# Side-chain swaps in an antibody Fv against Sulfolobaceae ubiquitin

The surface this antibody covers on ubiquitin from Sulfolobaceae combines a patch of proline, leucine and phenylalanine, glycine-rich loops bearing a lysine and an arginine, and the C-terminal tail. Structures and effects alike are computed, not measured, by comparing how a model rates each predicted interface.

Target sequence: MVEVRFKGPLSQFFGASVSVQDCGEVSELLAKLDKGGTLTKEGKIRPGLLVLINGKDWRLHLGPVGLTDIVEVIPVNHGG

Starting Fv: VH: QVQLVQSGAELKKPGSSVKVSCKASGYSLTEYAMNWVKQAPGQGLEWIGRIDPQYNEIHYNQDFKDKATLTVDKSTNTAYMELSSLRSEDTAVYYCARYGLTGKADWGQGTLVTVSS VL: DIQMTQSPSTLSASVGDRVTITCKASENDFLPLSWYQQKPGKAPKLLIYGDDNLQTGVPSRFSGSGSGTDFTLTISSLQPDDFATYYCGQTIWTPHTFGQGTKVEVK

The predicted pose of the binder on its target:
Amino acid sequence: MVEVRFKGPLSQFFGASVSVQDCGEVSELLAKLDKGGTLTKEGKIRPGLLVLINGKDWRLHLGPVGLTDIVEVIPVNHGG
Amino acid sequence: QVQLVQSGAELKKPGSSVKVSCKASGYSLTEYAMNWVKQAPGQGLEWIGRIDPQYNEIHYNQDFKDKATLTVDKSTNTAYMELSSLRSEDTAVYYCARYGLTGKADWGQGTLVTVSS
Amino acid sequence: DIQMTQSPSTLSASVGDRVTITCKASENDFLPLSWYQQKPGKAPKLLIYGDDNLQTGVPSRFSGSGSGTDFTLTISSLQPDDFATYYCGQTIWTPHTFGQGTKVEVK
């Protein structure tokens, strides 16, 4: 199961952690979990979200997210 | 279909208190935070605070932490906001609102509180 | 705190005009933005959520755009029902904050 961890205000809306049975691109995974267009826009991860796969920027991850991977979704806040 | 129905208008004297109700239908108050918003006459919108029954959390705007008290009655699916030590600047329309992170929202019809000497 | 600054504060327009209202955030945060319409004596009515998503029942002449710190509400052809006050808002970070409002009035 892919574990998706939501940080900051996202955790109170999506829960702190969600497990999914999906092996695919992280952007597609987040689109499936999305509510009200919070995480993605036109299939792309929204600006201002830091998305990590196993502690590294998602763009450094080659290929689809595997079932043992941990995805973290962190909304950026500069004032705080 | 979500609806938020607020209690009626209040005319109050300075120094008293008022408790505004917001009855929710179409969902359980335990599923979403309830927000309260002030609009003074001719002014914009000012967030008072939110109560999140799911996590037993209440967050107040610093400007209202000594003015407003937020509660929920789960058995009647009703949120409450109490304003204490009323003064003339507390005269406003007060809204309850349920909104998500993207601003998708349902608003109550508003409750006018008038504080007059 | 994230301040939301609207421009203009008041706008005089005629039916059929293209109307543009801007909202600027004080911080470049994760900030899906909403737009509301309010008429005197009424609650705010949601028009746009998450920058550019049109709320059900809102006419397609309304649209939202922008990202980062700069956001726009556009009315492509102003109708008589559109004379109102408009607010932007963010509901991500506490305290939740709204723009000061833009009154769209008859020229």

Numbering runs sequentially along each chain. Every round alters the working design, the best so far, and is compared with it. Antibody residues are labelled heavy-chain or light-chain; all others belong to the target.

## Heavy-chain Q54K and light-chain E27N

Heavy-chain Q54K with light-chain E27N comes out ahead in the prediction and becomes the working design. In CDR-L1, light-chain E27 only grazes H78 and G79 of the tail, whereas the shorter, neutral asparagine rests against G79. Heavy-chain position 54, in CDR-H2, makes no lasting contact as either residue. Light-chain G50 and N53 also gain hydrogen bonds, to K41 and G36, so the benefit may reflect a broader settling of the interface.

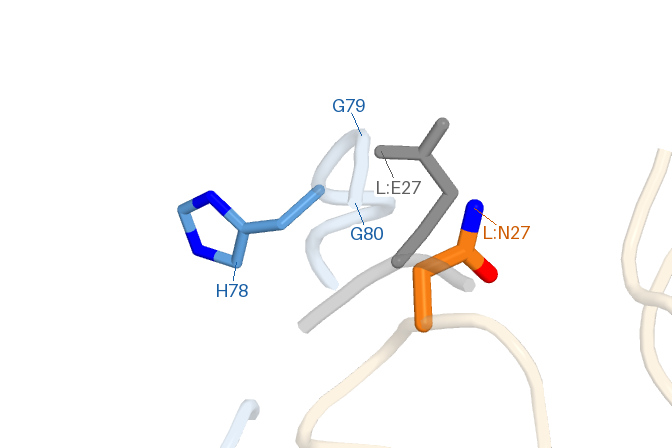
Light-chain E27N beside H78, G79 and G80, with the old side chain gray, the new one orange and target residues blue. Throughout, dashed lines are the polar contacts of just the one model drawn; the text goes by what most predictions agree on, which may be fewer bonds.

## Light-chain F30M and D52Y

Light-chain F30M and D52Y together score far below the working design and are dropped. Light-chain F30 had nestled among L10, T38, R46, G48, L49 and P75, while light-chain D52 in CDR-L2 formed a salt bridge with K41. The model cannot place the variant reliably, so its contacts are unknown. Losing either the rigid ring or the charge pair could be responsible.

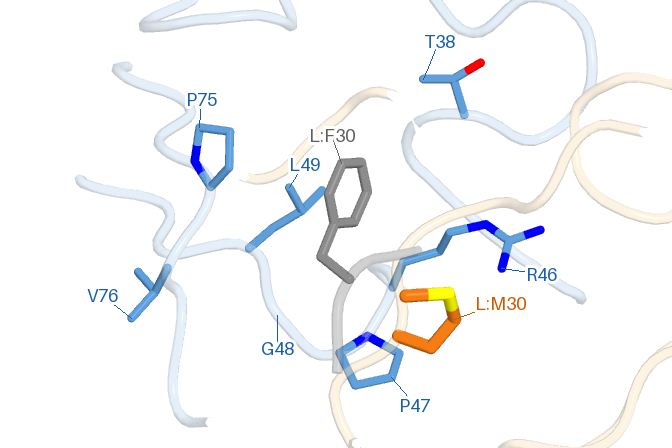
Light-chain F30M with the target's T38, R46, G48, L49 and P75.

## Light-chain P32I, N53K and V92's arrival by I92V

The calculation favors light-chain P32I, N53K and I92V, and all three are carried forward. Light-chain position 32 shifts its packing from R46 to T38, whose methyl group is a plausible partner for isoleucine. Light-chain K53 lies against G36, where the asparagine had bonded to the backbone. In CDR-L3, the smaller light-chain V92 keeps P9 but no longer reaches F13. No single swap can be credited.

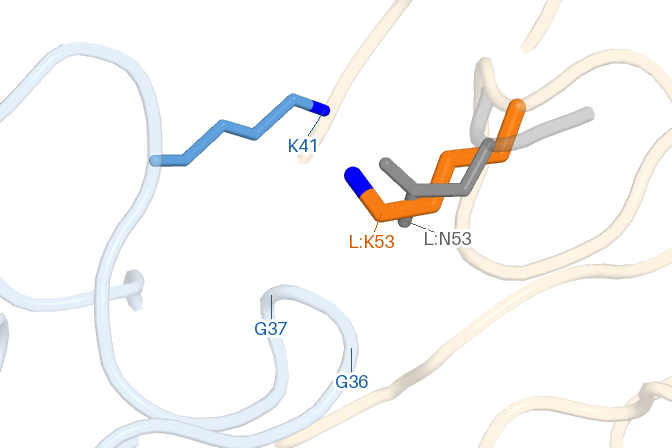
Light-chain N53K near G36, G37 and K41.

## Heavy-chain E57T with light-chain V92I and W93T

Combining heavy-chain E57T with light-chain V92I and W93T leaves the design behind in the prediction, and it is set aside. The broad indole of light-chain W93 spans P9, P75, V76 and N77, but threonine merely brushes N77. Light-chain I92 has little hold on P9, and heavy-chain T57 gives up the glutamate's hydrogen bond to Q12. The lost aromatic surface is a likely cost, though not the only candidate.

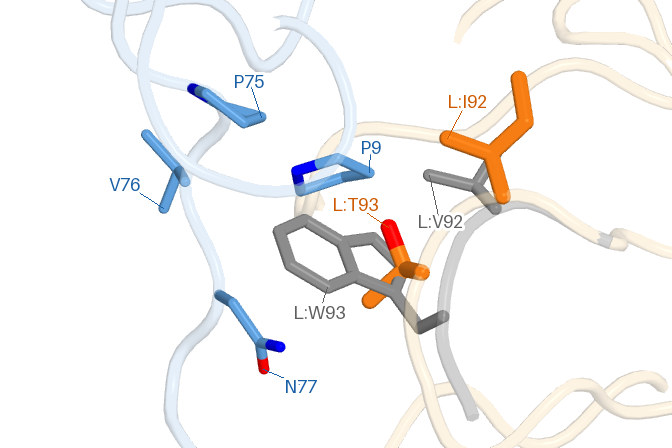
Light-chain W93T and V92I facing P9, P75, V76 and N77.

## Light-chain F30L and D52E

Light-chain F30L plus D52E is predicted to diminish binding sharply, so neither is kept. The leucine preserves most of the phenylalanine's contacts, including the backbone hydrogen bond with V76, but falls short of L10. Light-chain position 52 hardly engages K41 as either acid, and light-chain G50 loses its backbone bond to R46. The penalty is large for such modest changes, suggesting that the hollow around light-chain position 30 needs to be filled closely.

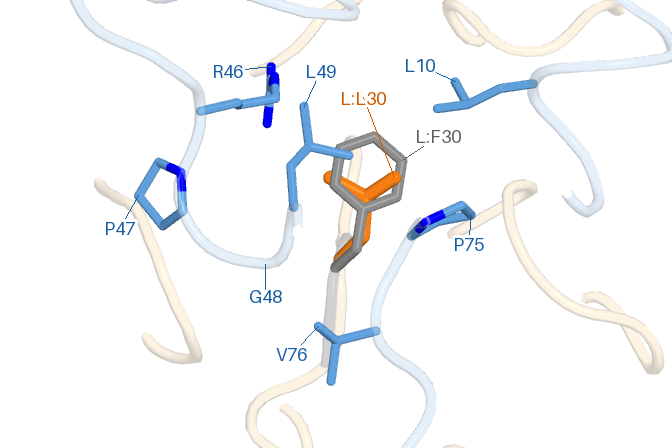
Light-chain F30L among L10, R46, G48, L49, P75 and V76.

## Heavy-chain E57K and L101F

With heavy-chain E57K and L101F, the antibody is less likely to bind, by the model, and the working design stands. In CDR-H3, the phenylalanine adds P9 and L10 to the leucine's contacts with F13 and T38. The lysine, meanwhile, loses the hydrogen bond to Q12. Wider packing does not ensure a better fit: the ring may crowd the patch, or the charge reversal may outweigh it.

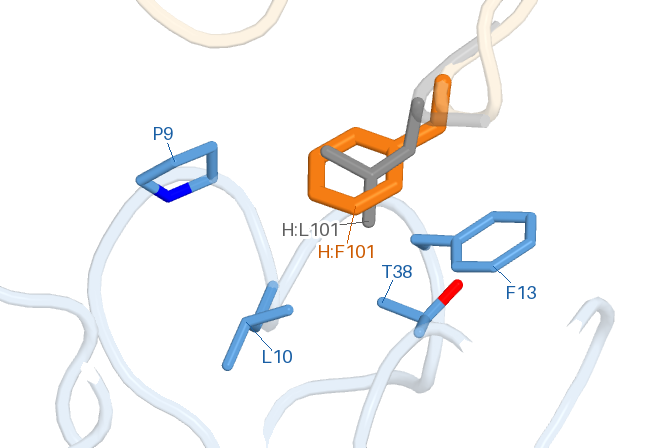
Heavy-chain L101F against P9, L10, F13 and T38.

## Heavy-chain Y55L and light-chain D51F

Heavy-chain Y55L paired with light-chain D51F scores about level with the working design and is not adopted. The leucine still leans on Q12 but cannot make the tyrosine's hydrogen bond to its backbone. Light-chain F51 trades salt bridges with K41 and R46 for packing on R46. Aromatic rings often lie well against arginine, which may offset the lost charge pairs.

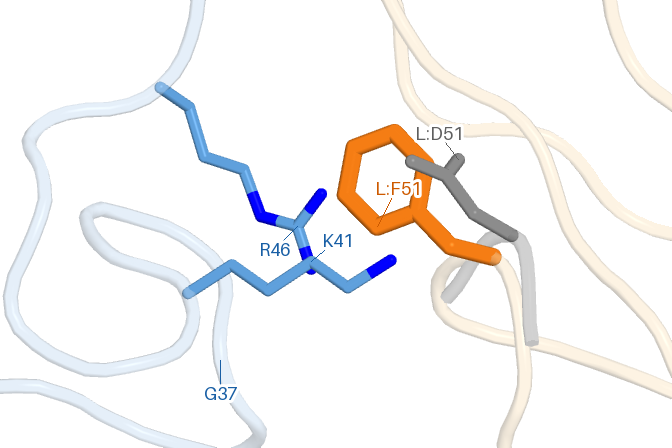
Light-chain D51F next to G37, K41 and R46.

## Heavy-chain Y55L and L101I

The prediction is essentially unchanged by heavy-chain Y55L and L101I, so the working design stays. Heavy-chain L55 again packs on Q12, with the hydrogen bonds from heavy-chain positions 55 and 57 both gone. The isoleucine keeps F13 and exchanges T38 for P9 and L10. This nonpolar patch appears to accept either aliphatic shape, and the bonds to Q12 look dispensable.

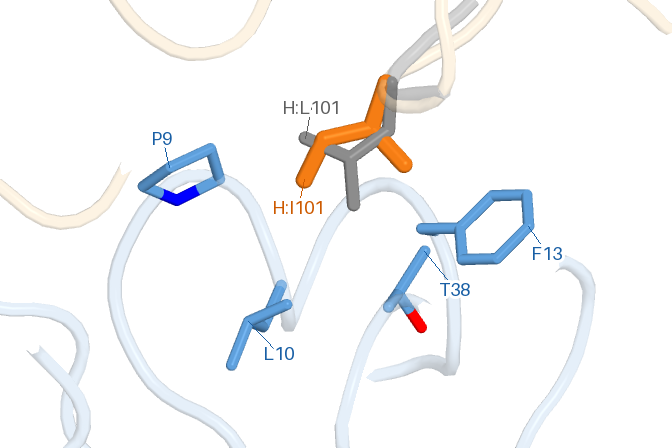
Heavy-chain L101I alongside P9, L10, F13 and T38.

## Light-chain N27T and W93V

Light-chain N27T with W93V is disfavored by the calculation and discarded. Threonine loses the asparagine's hydrogen bond to the G79 backbone. Valine retains only a faint touch on N77 from the tryptophan's broad footprint, and neighboring light-chain V92 lets go of P9. Both polar and nonpolar small residues at light-chain position 93 have now accompanied a decline, which points to a need for size.

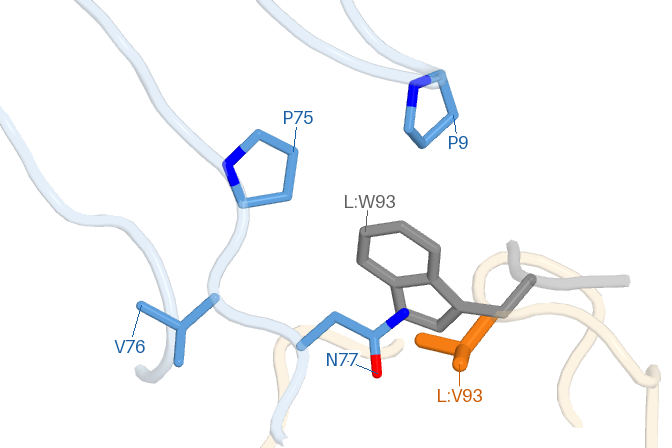
Light-chain W93V opposite P9, P75, V76 and N77.

## Heavy-chain Y55Q and light-chain V92H

Heavy-chain Y55Q and light-chain V92H fall far behind in the prediction and go no further. The glutamine scarcely meets Q12, giving up the packing that both tyrosine and leucine supplied, and heavy-chain E57 loses its bond there too. The histidine likewise makes little contact with P9, which valine had packed against. Both positions seem to suit side chains with more nonpolar surface, though their effects cannot be separated.

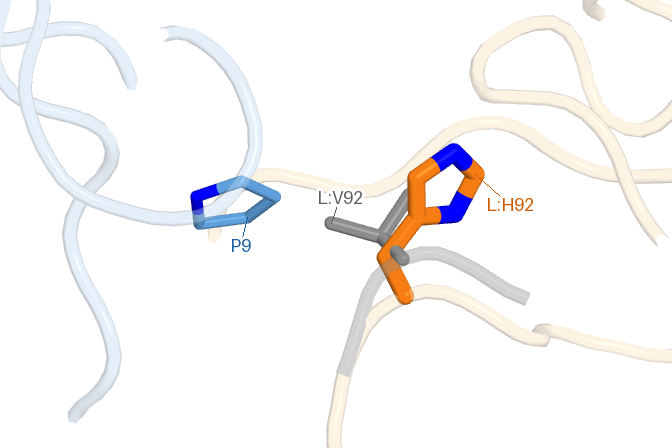
Light-chain V92H near the target's P9.

## Light-chain N27P and I32D

By the model, light-chain N27P with I32D is much less likely to bind, and the pair is rejected. Light-chain N27 had bonded to the G79 backbone and light-chain I32 had packed on T38, but no dependable arrangement emerges for the variant. Proline removes the side-chain amide and may distort CDR-L1, while aspartate puts a charge where a hydrocarbon sat. Either could unsettle the loop.

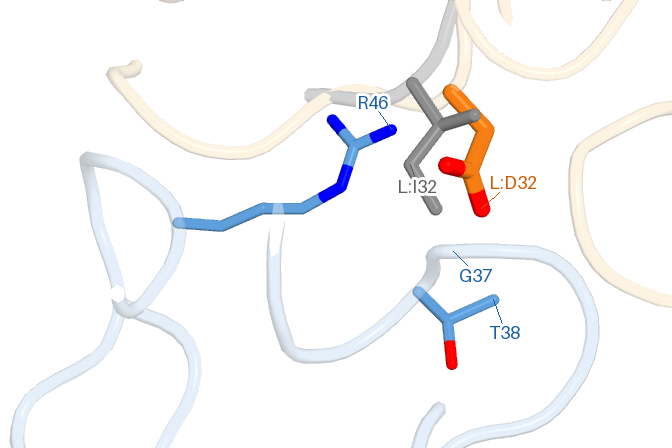
Light-chain I32D, overlaid on the earlier design's pose, with G37, T38 and R46.

## Heavy-chain L101R and T102Y

The swaps heavy-chain L101R and T102Y score well below the working design, which is retained. Arginine only skims F13, where leucine had packed on both F13 and T38. Tyrosine extends the threonine's contact with G36 to F14 and K35, while the heavy-chain hydrogen bonds to Q12 disappear. A charged group is probably a poor match for the nonpolar patch, though the bulky tyrosine may also displace CDR-H3.

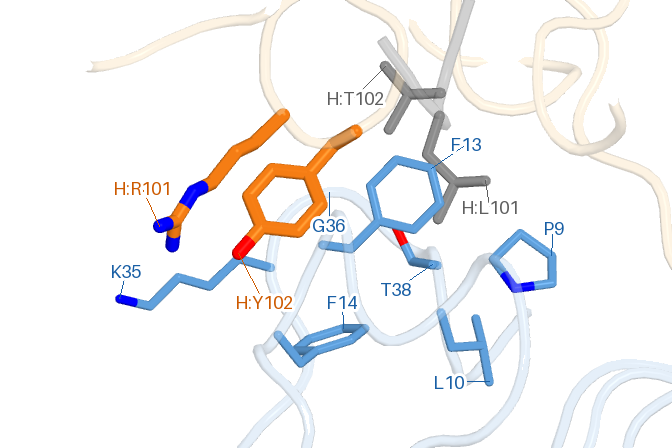
Heavy-chain T102Y and L101R near F13, F14, K35, G36 and T38.

## Heavy-chain T102D and light-chain D29S

Heavy-chain T102D with light-chain D29S is predicted to boost binding and becomes the working design. The aspartate keeps G36 and adds packing on F13, and adjacent heavy-chain L101 now reaches L10. Light-chain S29 preserves the hydrogen bond to the H78 backbone and trades one with the H78 side chain for one with N77. A small hydroxyl may fit the tail more easily than a carboxylate. The gain comes despite the loss of the heavy-chain bonds from positions 55 and 57 to Q12.

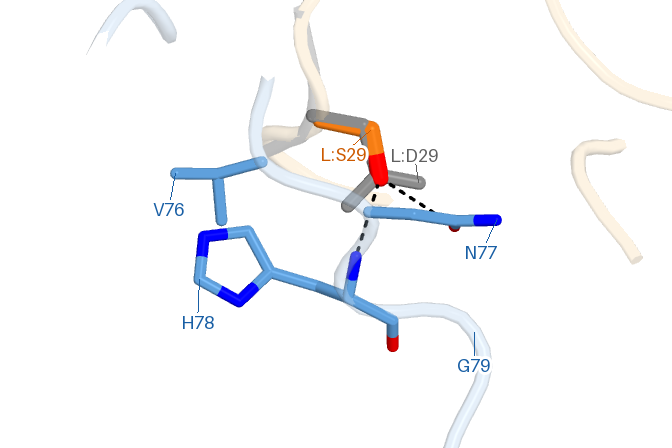
Light-chain D29S along V76, N77, H78 and G79.

## Heavy-chain Y99L and light-chain L31I

Heavy-chain Y99L and light-chain L31I score above the working design, and both are carried forward. Heavy-chain position 99 has no stable target contact before or after, and light-chain position 31 keeps the same backbone hydrogen bond to R46. Elsewhere, heavy-chain E57 regains Q12 and heavy-chain L101 leaves T38. These contacts do not explain the improvement, which may come from how the loops are supported.

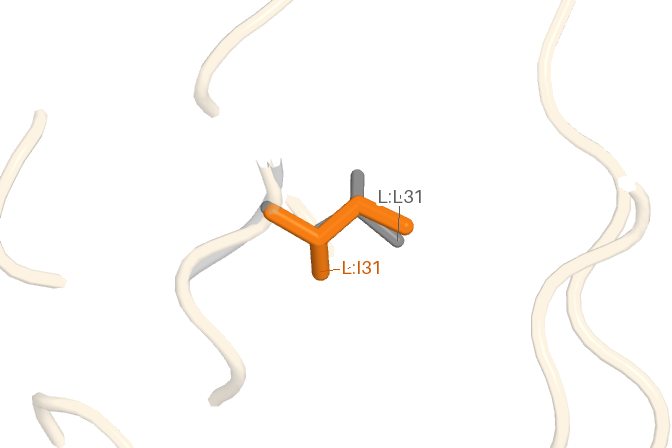
Light-chain L31I, with no target residue close enough to be drawn.

## Heavy-chain E57R and light-chain S29A

The calculation has no real preference when heavy-chain E57R joins light-chain S29A, and the working design remains. Arginine loses the hydrogen bond to Q12. Alanine packs on N77 without the serine's bonds to N77 and H78, but light-chain N27 and N28 form new ones to those residues. The tail apparently can draw its hydrogen bonds from several places along CDR-L1.

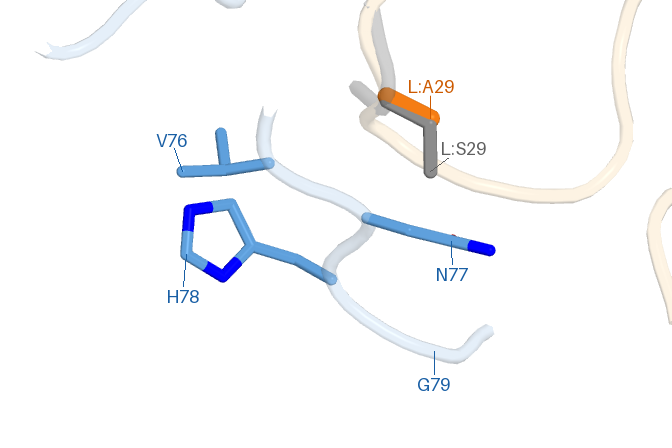
Light-chain S29A beside V76, N77, H78 and G79.

## Light-chain S29D and F30W

Light-chain S29D with F30W is strongly disfavored by the calculation and is not taken up. The tryptophan keeps the phenylalanine's packing partners, adds P9 and bonds to the T38 backbone, but the backbone bond with V76 is lost. The aspartate sits against P47, away from the serine's partners N77 and H78. Since earlier designs accommodated light-chain D29, the likelier cause is the larger ring pushing the loop out of place.

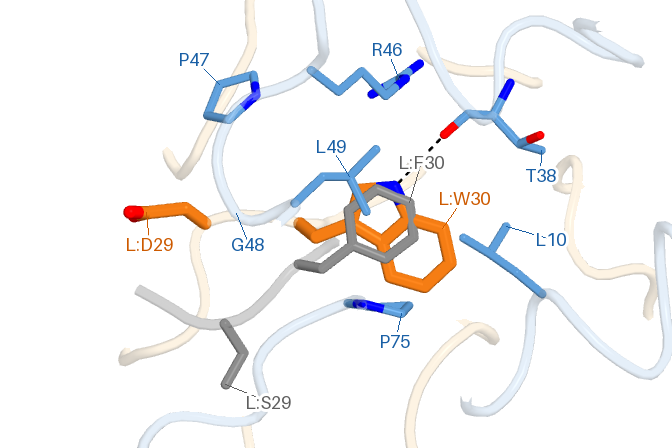
Light-chain F30W and S29D amid L10, T38, R46, P47, L49 and P75.

## The resulting design

The best design overall carries heavy-chain Q54K, Y99L and T102D with light-chain E27N, D29S, L31I, P32I, N53K and I92V. It comes out far ahead of the start, with a confidently predicted interface.

Final Fv: VH: QVQLVQSGAELKKPGSSVKVSCKASGYSLTEYAMNWVKQAPGQGLEWIGRIDPKYNEIHYNQDFKDKATLTVDKSTNTAYMELSSLRSEDTAVYYCARLGLDGKADWGQGTLVTVSS VL: DIQMTQSPSTLSASVGDRVTITCKASNNSFIILSWYQQKPGKAPKLLIYGDDKLQTGVPSRFSGSGSGTDFTLTISSLQPDDFATYYCGQTVWTPHTFGQGTKVEVK

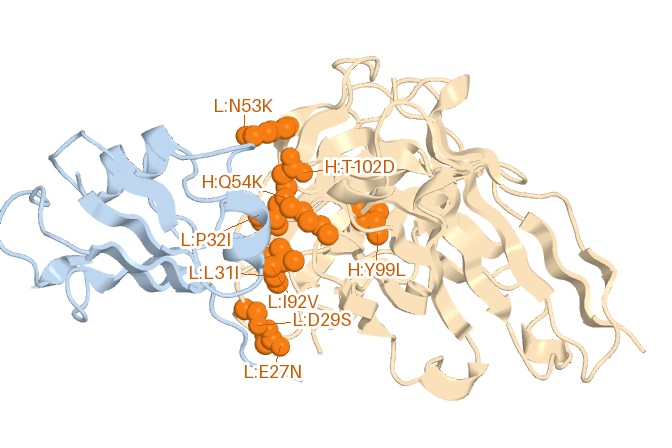
The whole final complex, with the target pale blue, the antibody pale orange and side chains that differ from the start as orange spheres.

## What the target wants from a binder

Because swaps came in groups, the preferences at individual positions are inferences. The predictions most clearly favor two aromatics: light-chain F30 in the hollow formed by L10, R46, G48, L49 and P75, and light-chain W93 across P9 and P75 to N77. Around them, they favor medium aliphatic side chains: leucine or isoleucine at heavy-chain 101 against L10 and F13, light-chain I32 against T38, and light-chain V92 against P9.

The rim is more forgiving. The tail suits small neutral residues such as light-chain N27 and S29, and heavy-chain D102 fits beside F13 and G36. Q12 accepts packing from tyrosine or leucine at heavy-chain 55, and its hydrogen bonds appear optional. Light-chain D51 pairs with K41 and R46, although a design with phenylalanine there holds level.

The predictions argue against replacing light-chain F30 with methionine, leucine or tryptophan, and against shrinking light-chain W93. They also caution against a charge at heavy-chain 101 or light-chain 32, proline at light-chain 27, and polar substitutes at heavy-chain 55 or light-chain 92.